The target is a glutaredoxin domain-containing protein from Blepharisma stoltei.

Target sequence: MGAYCCSSQEPTRDDFSIENEVKDSNVVVFSKPGCTDSLRAKTLLYSIDALPKVIEVNKRTYYLKEKLKLETKQESFPYVFIAGKFIGGYEELQNQINKGTIQKMLKDENNKQTQ

Starting minibinder sequence: QNAREFLKEAKKLLKSGLSLKEVAEKVAKAYKKYKGSLTKDVVKEFAKAMKEYAKKDKSLRYMIKLLEEELNDISVIDVMDSFIEIFVNRGKNQ

Here is the predicted structure of the unmutated complex.
């Protein structure tokens, strides 16, 4: 496999939808292995008992980065989604957690799902 | 050597009976003092001590598990900086 090609063993690129991935889980982090800010985002979410669905983006799935960049206009990992809403990277997540915004969003979402 | 001093000081603080906020702040101060000398082995020992401290704190245990996992892929300093920053922040919000 050359440097120009993603693995053919993955699901097709056309089958993947960021919207579908983030609507099925209240907390979603697109993470890159070895990325310090991705580590920070996951750790921060654990610290408030908000266990994330983590989607690791590696050499085989790098096409996800292109889709994330196009849809969010953000260049760097991580990509954090709370209740289907794009929050940003680590700094944006930290800021919103410090304001209590993330905690409120998750509380409101749990109320809807308890029916 | 200096890494061992951090570990010794951190273990003492984790057994002190101080509040989460105080423990986090004092551990962070010790970390800042010694961070340049930390090794992966000492950080693994710190994680073991933190697990004992966090027996009844599920969120903190998840944070420690992630710390241990990421030592394979991220530098000791970056992993510890990330953990300590968030540990302190958590202590302030309790």
């Amino acid at each position: 496999m050359g440097a120009y090609c993603c693995s053919s063993q993955e699901p097709t690129r056309d089958d993947f939808s960021i919207e579908n991935e983030v609507k099925d889980s209240n907390v979603v982090v697109f993470s890159k292995p070895g990325c310090t800010d991705s580590l920070r985002a996951k750790t921060l979410l654990y610290s408030i008992d908000a266990l994330p669905k983590v989607i690791e983006v590696n050499k085989r799935t790098y096409y996800l980065k292109e889709k994330l960049k196009l849809e969010t206009k953000q260049e760097s990992f991580p990509y954090v989604f709370i209740a289907g809403k794009f929050i940003g990277g680590y700094e944006e997540l930290q800021n919103q957690i410090n304001k209590g915004t993330i905690q409120k969003m998750l509380k409101d979402e749990n109320n809807k799902q308890t029916q | 050597q200096n890494a061992r001093e951090f570990l010794k000081e951190a273990k003492k603080l984790l057994k002190s009976g101080l509040s989460l906020k105080e423990v986090a702040e004092k551990v962070a101060k010790a970390y800042k003092k010694y961070k340049g000398s930390l090794t992966k082995d000492v950080v693994k020992e710190f994680a073991k001590a933190m697990k004992e401290y966090a027996k009844k704190d599920k969120s903190l245990r998840y944070m420690i598990k992630l710390l241990e996992e990421e030592l394979n892929d991220i530098s000791v300093i970056d992993v510890m900086d990330s953990f300590i920053e968030i540990f302190v922040n958590r202590g302030k919000n309790q």

All structures and outcomes here are computed predictions, not experimental measurements.

## Trial 1

Binder Glu70 touches target Leu39 and forms a salt bridge with Lys42. Binder Ile86 lies against target Arg40, Thr43 and Leu44, while binder Arg90 hydrogen-bonds to the target's Ser47 backbone. What do E70W, I86M and R90D do?

Prediction: The variant scores far below the starting design and cannot be placed reliably on the target. Added bulk, altered shape or charge reversal could each be responsible.

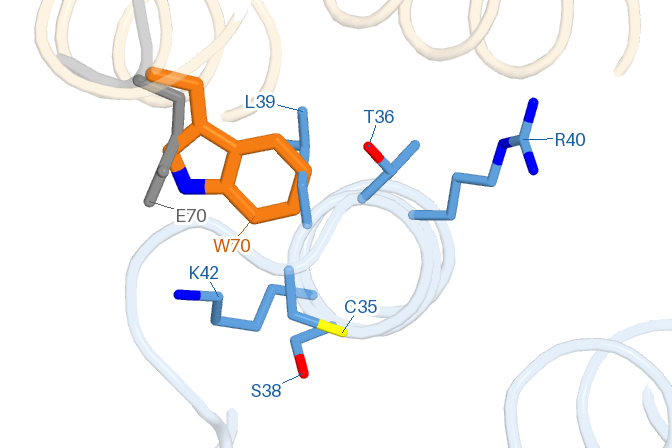
E70W overlaid on the earlier pose, old side chain gray and new orange, with target residues including Leu39 and Lys42 in blue. These views use one predicted model apiece and draw its polar contacts as dashes; the text follows the consensus of the predictions, so the two can differ.

## Trial 2

Binder Ser59 hydrogen-bonds to the target's Tyr46 backbone, and binder Leu66 meets target Leu39, Lys42, Thr43 and Tyr46. How do S59Q and L66P fare alongside E70V?

Prediction: The modelled interface deteriorates sharply, leaving no dependable binding geometry. Proline probably disrupts binder helix 4, though its effect is not isolated.

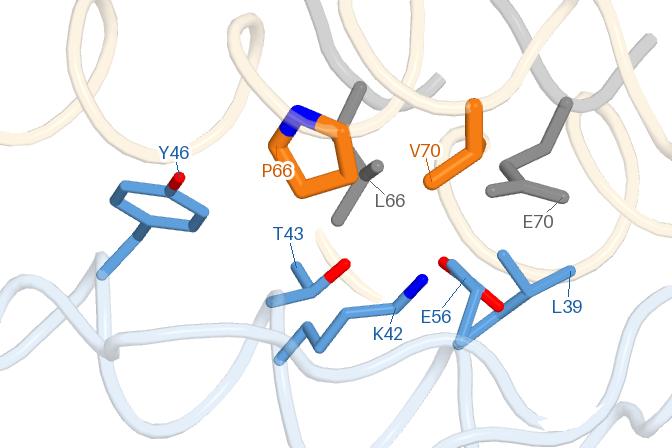
L66P and E70V near target Leu39, Lys42, Thr43 and Tyr46.

## Trial 3

Ile74, in a binder loop, rests against target Gly34 and Leu39. What if I74V accompanies E70V?

Prediction: Predicted affinity is lower. Binder Val70 keeps target Leu39 but cannot form a salt bridge, and binder Val74 only grazes target Gly34. Binder helix 5 loses contacts with target Leu39 and Arg40, although its Arg90 gains a salt bridge to target Asp49. Reduced packing may outweigh that gain.

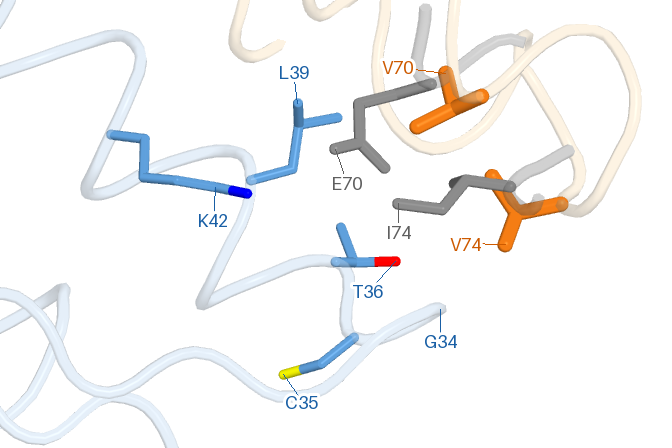
I74V and E70V near target Gly34, Leu39 and Lys42.

## Trial 4

Binder Tyr62, on helix 4, lies against target Tyr46 and Leu51. What follows from Y62F with the loop mutation I74N?

Prediction: The pair is predicted to be very harmful, and its placement is uncertain. Polar asparagine may suit target Leu39 poorly, but the missing tyrosine hydroxyl could also matter.

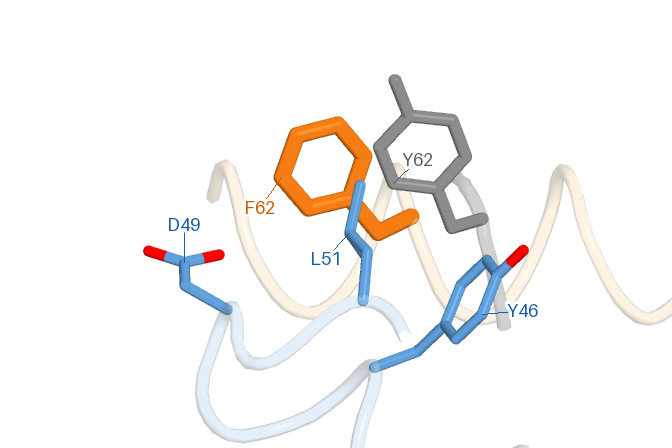
Y62F beside target Tyr46, Asp49 and Leu51.

## Trial 5

On binder helix 5, Val79 touches target Leu39, and Ser82 touches target Leu39 and Arg40. How do V79T, S82G and I86V fare?

Prediction: They score far below the running best, with no trustworthy pose. All three reduce nonpolar surface, and glycine may also destabilize the helix.

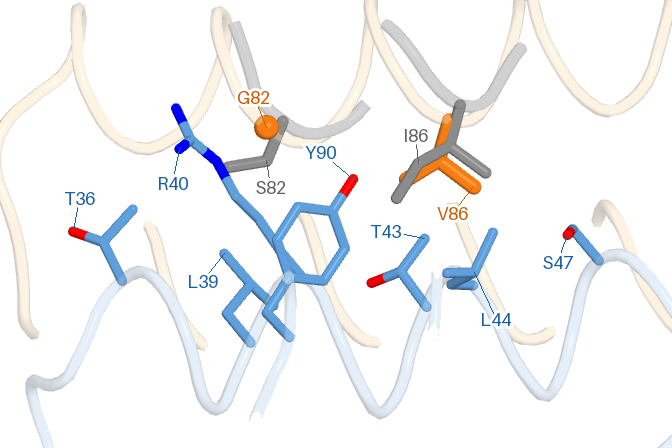
I86V and S82G near target Leu39, Arg40, Thr43 and Leu44.

## Trial 6

Binder loop residue Asp73 just brushes target Gly34. What happens with D73W plus S82Q, facing target Leu39 and Arg40?

Prediction: Predicted affinity is much lower. Binder Trp73 finds no lasting contact, and Gln82 keeps only target Arg40. The binder shifts, gaining contacts with target Asp49 but bringing its own Asp57 near that like charge, and losing contacts with target Gly34, Leu39 and Lys42. Either larger side chain might force the move.

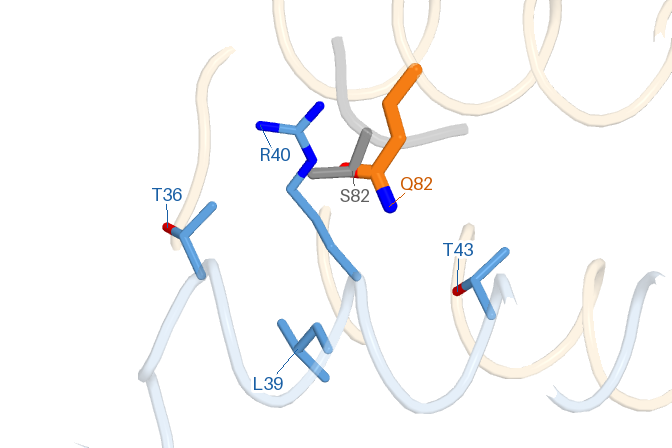
S82Q beside target Leu39 and Arg40.

## Trial 7

Binder Met63, on helix 4, sits against target Thr43, Tyr46 and Ser47. What does M63L do together with S82K and R90W?

Prediction: The modelled interface deteriorates greatly, and no clear pose emerges. Repulsion between binder Lys82 and target Arg40 is one possible cause among several.

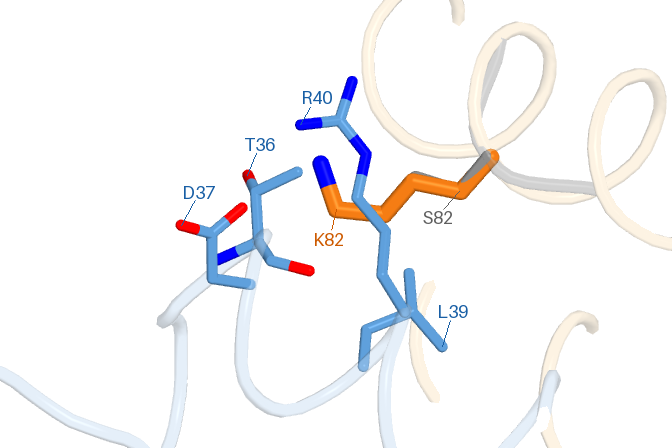
S82K overlaid on the earlier pose, near target Asp37, Leu39 and Arg40.

## Trial 8

Binder Ile74 contacts target Gly34 and Leu39. What does I74V, the removal of one carbon, do alone?

Prediction: This mutation is predicted to be very harmful. Binder Val74 keeps target Gly34, but both it and binder Val79 lose target Leu39. Valine seems too short to reach that hydrophobic side chain. The contacts do not explain why the drop is milder with E70V in trial 3.

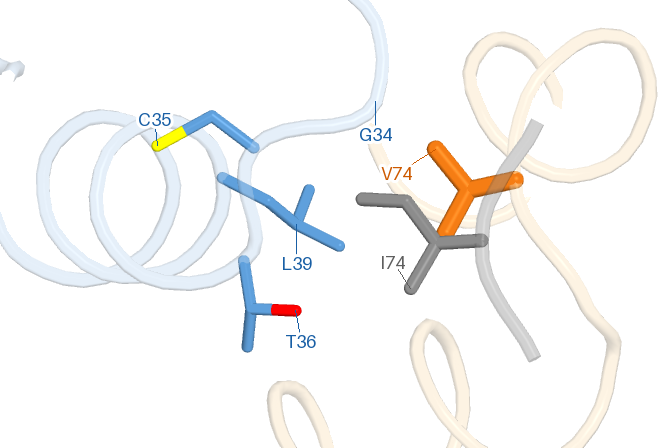
I74V beside target Gly34 and Leu39.

## Trial 9

Binder Ile74 and Arg90 touch target Leu39 and Ser47, respectively. How do I74Q and R90W fare?

Prediction: The variant scores far below the running best and has no reliable placement. Glutamine may be too polar for the leucine contact, and tryptophan may fit poorly where flexible arginine sits.

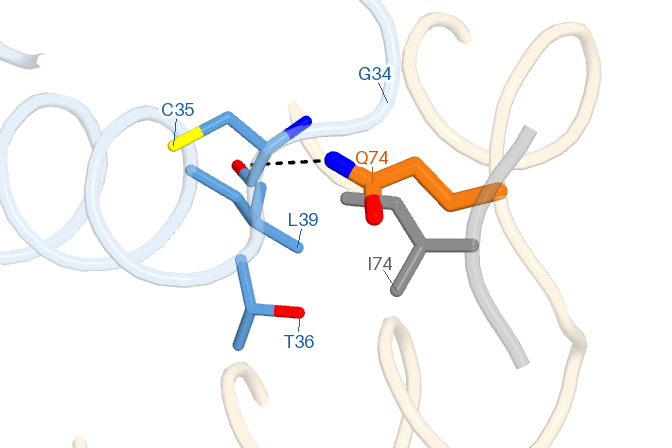
I74Q near target Gly34, Cys35, Thr36 and Leu39.

## Trial 10

Binder Asp73 makes only glancing contact with target Gly34. What does D73L do?

Prediction: The modelled interface improves, making this the running best. Binder Leu73 settles against target Pro33 and Gly34, a loop that plausibly suits a nonpolar neighbor better than a charged one. Binder Glu70 trades its salt bridge for a hydrogen bond to the target's Gly34 backbone, and binder Arg90 pairs with target Asp49. Binder Val79 and Ser82 lose their packing against target Leu39.

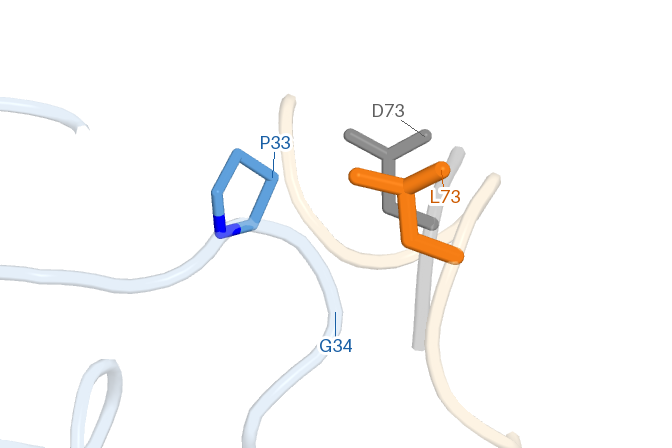
D73L beside target Pro33 and Gly34.

## Trial 11

Binder Lys44 and Tyr53 on helix 3, and Ile77 on helix 5, have no consistent target contact. What do K44Q, Y53F and I77S do on top of D73L?

Prediction: Predicted affinity is higher, and all three are carried forward. The new residues also lack steady contacts, but binder Ile74 now reaches target Cys35. The benefit may be indirect and cannot be assigned to one mutation.

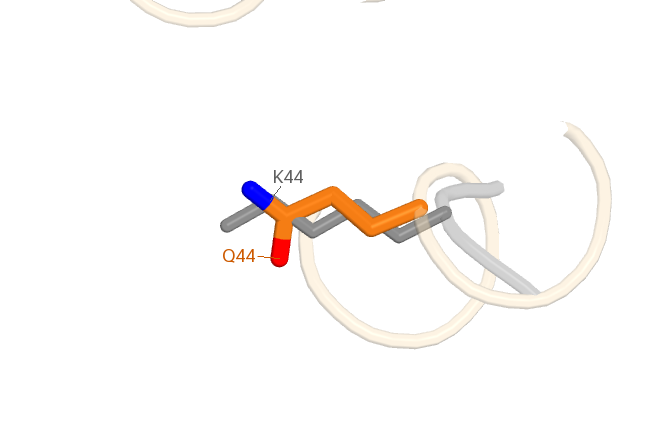
K44Q, with no target residue near enough to draw.

## Trial 12

Binder Val23, on helix 2, makes no regular target contact, while Tyr62 meets target Tyr46 and Leu51. What about V23I with Y62R?

Prediction: The pair scores below the running best. Binder Arg62 retains both partners, but binder Glu70 and Leu73 let go of the target's Pro33–Gly34 loop. Either mutation might subtly change how the binder sits.

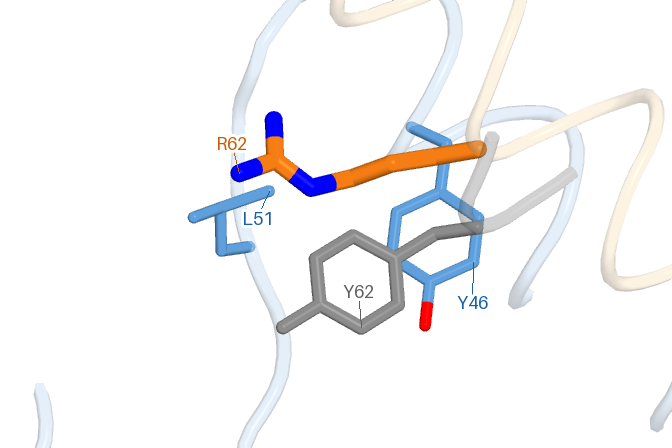
Y62R beside target Tyr46 and Leu51.

## Trial 13

Binder Lys58, on helix 4, skims target Leu51, and binder Ile74 touches target Gly34, Cys35 and Leu39. How do K58R and I74V fare?

Prediction: Predicted affinity is far lower. Additions include a salt bridge from binder Arg58 to target Asp49 and a hydrogen bond from binder Asp78 to target Thr36. However, binder Val74 keeps only target Gly34, and binder Glu70 and Leu73 lose their loop contacts. Trial 8 points to valine as the likely cause.

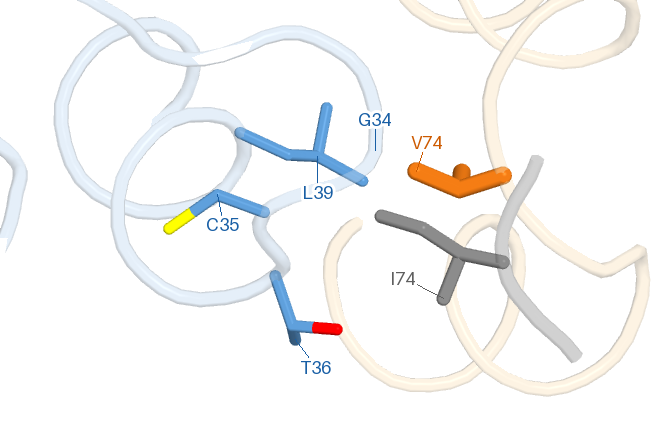
I74V near target Gly34, Cys35 and Leu39.

## Trial 14

Binder Glu70 touches target Leu39 and hydrogen-bonds to Gly34, while Asn89 on binder helix 5 has no stable target partner. What do E70N and N89V do?

Prediction: Together they are predicted to be helpful, and both join the running best. Binder Asn70 keeps target Leu39 without the hydrogen bond, and binder Val89 lightly touches target Leu44 and Ser47. Binder Leu73 loses target Pro33 and Gly34, and binder Ile74 loses target Cys35, so the contacts do not readily explain the gain.

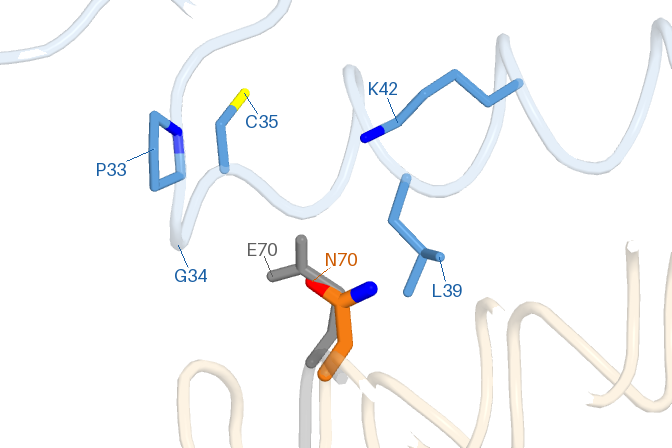
E70N near target Gly34, Leu39 and Lys42.

## Trial 15

Binder Ser59 now hydrogen-bonds to target Tyr46 and Asp49, and binder Ser82 grazes target Thr36, Leu39 and Arg40. What follows from S59Y and S82Y with I74V?

Prediction: The modelled interface deteriorates severely, with no credible pose. Valine alone could account for a large drop, and the tyrosines may crowd spaces that fit serine.

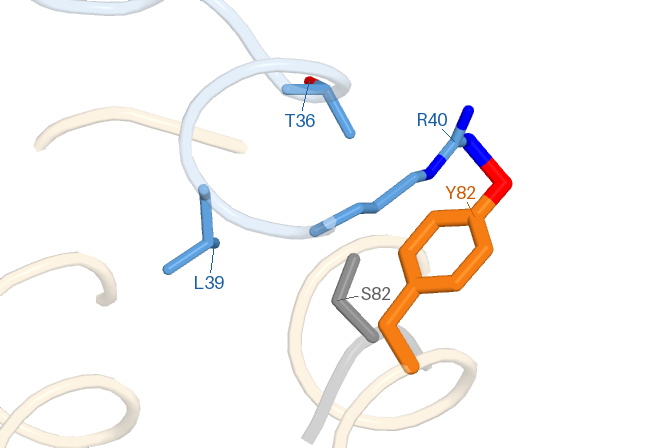
S82Y beside target Thr36, Leu39 and Arg40.

## Trial 16

Binder Tyr62 contacts target Tyr46 and Leu51, and binder Leu66 contacts target Lys42, Thr43 and Tyr46. How do Y62H and L66V fare?

Prediction: They are predicted to be harmless, scoring about level with the running best, which stays unchanged. Binder His62 keeps both partners, perhaps because one flat ring can replace another. Binder Val66 keeps target Tyr46 and exchanges Lys42 and Thr43 for Leu39, possibly an even trade.

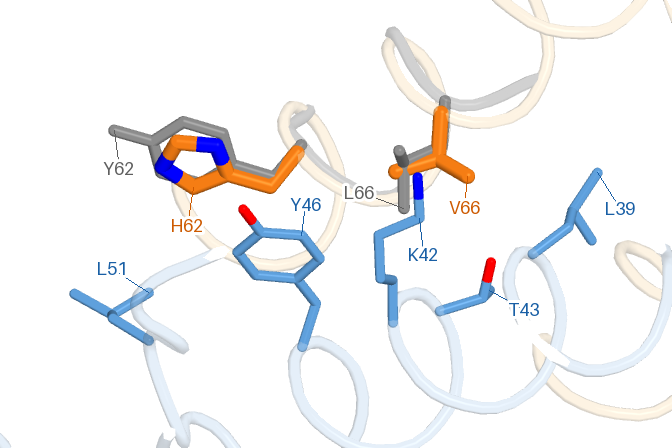
L66V and Y62H near target Leu39, Tyr46 and Leu51.

## Trial 17

Binder Arg90 hydrogen-bonds to target Ser47 and pairs with Asp49, while binder Ile74 touches target Gly34 and Leu39. What do Y62F, I74L and R90Q do?

Prediction: The variant scores below the running best. Binder Phe62 keeps target Tyr46 and Leu51, and binder Leu74 adds target Cys35 and Thr36. However, binder Gln90 only brushes target Ser47, and binder Met63 loses target Tyr46. Losing arginine's hydrogen bond and salt bridge may outweigh the added contacts, though that mutation is not tested alone.

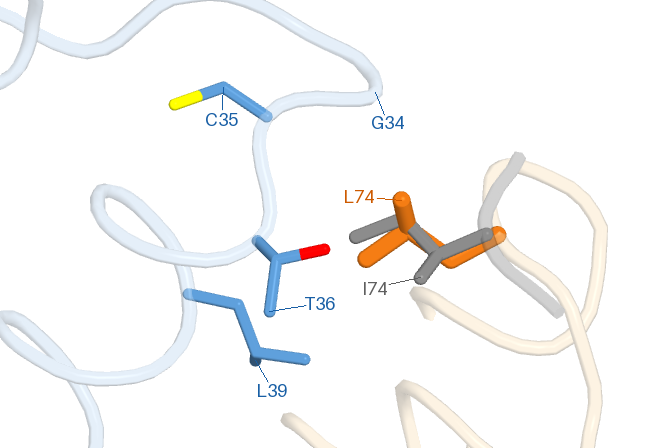
I74L beside target Gly34, Cys35, Thr36 and Leu39.

## What the predictions favor

The overall best comes from trial 14 and carries K44Q, Y53F, E70N, D73L, I77S and N89V. It scores far above the starting design, with a confidently modelled interface.

Final sequence: QNAREFLKEAKKLLKSGLSLKEVAEKVAKAYKKYKGSLTKDVVQEFAKAMKEFAKKDKSLRYMIKLLEENLNLISVSDVMDSFIEIFVVRGKNQ

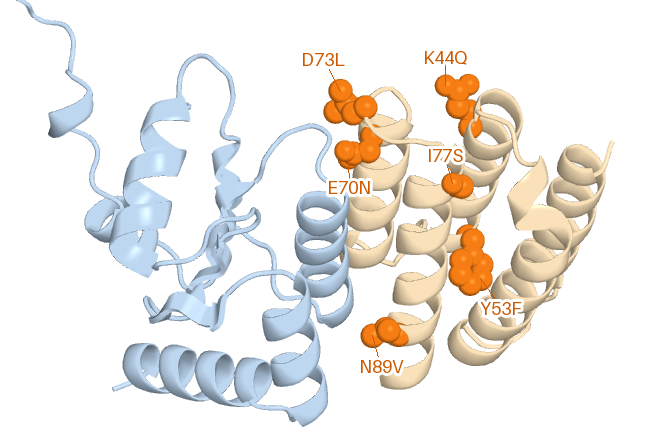
The final complex, with the target pale blue, the binder pale orange and the mutated side chains as orange spheres.

The predictions favor a binder that covers the target helix from Leu39 to Ser47 with largely nonpolar side chains. Binder Tyr62, Met63, Leu66 and Ile86 provide this surface, and histidine at 62 with valine at 66 is tolerated. Binder position 74 appears to need a hydrophobic side chain long enough to reach target Leu39, with isoleucine the best supported. At the other end, small polar Ser59 and positive Arg90 on the binder hydrogen-bond to the target backbone and engage target Asp49.

Leucine is favored over aspartate at binder position 73, while the other retained mutations, including E70N beside target Leu39, are supported only in combination. The clearest thing to avoid is valine at 74. On weaker evidence from combined mutations, the predictions also disfavor polar residues at 74, proline in helix 4, large side chains at 82 and replacement of Arg90.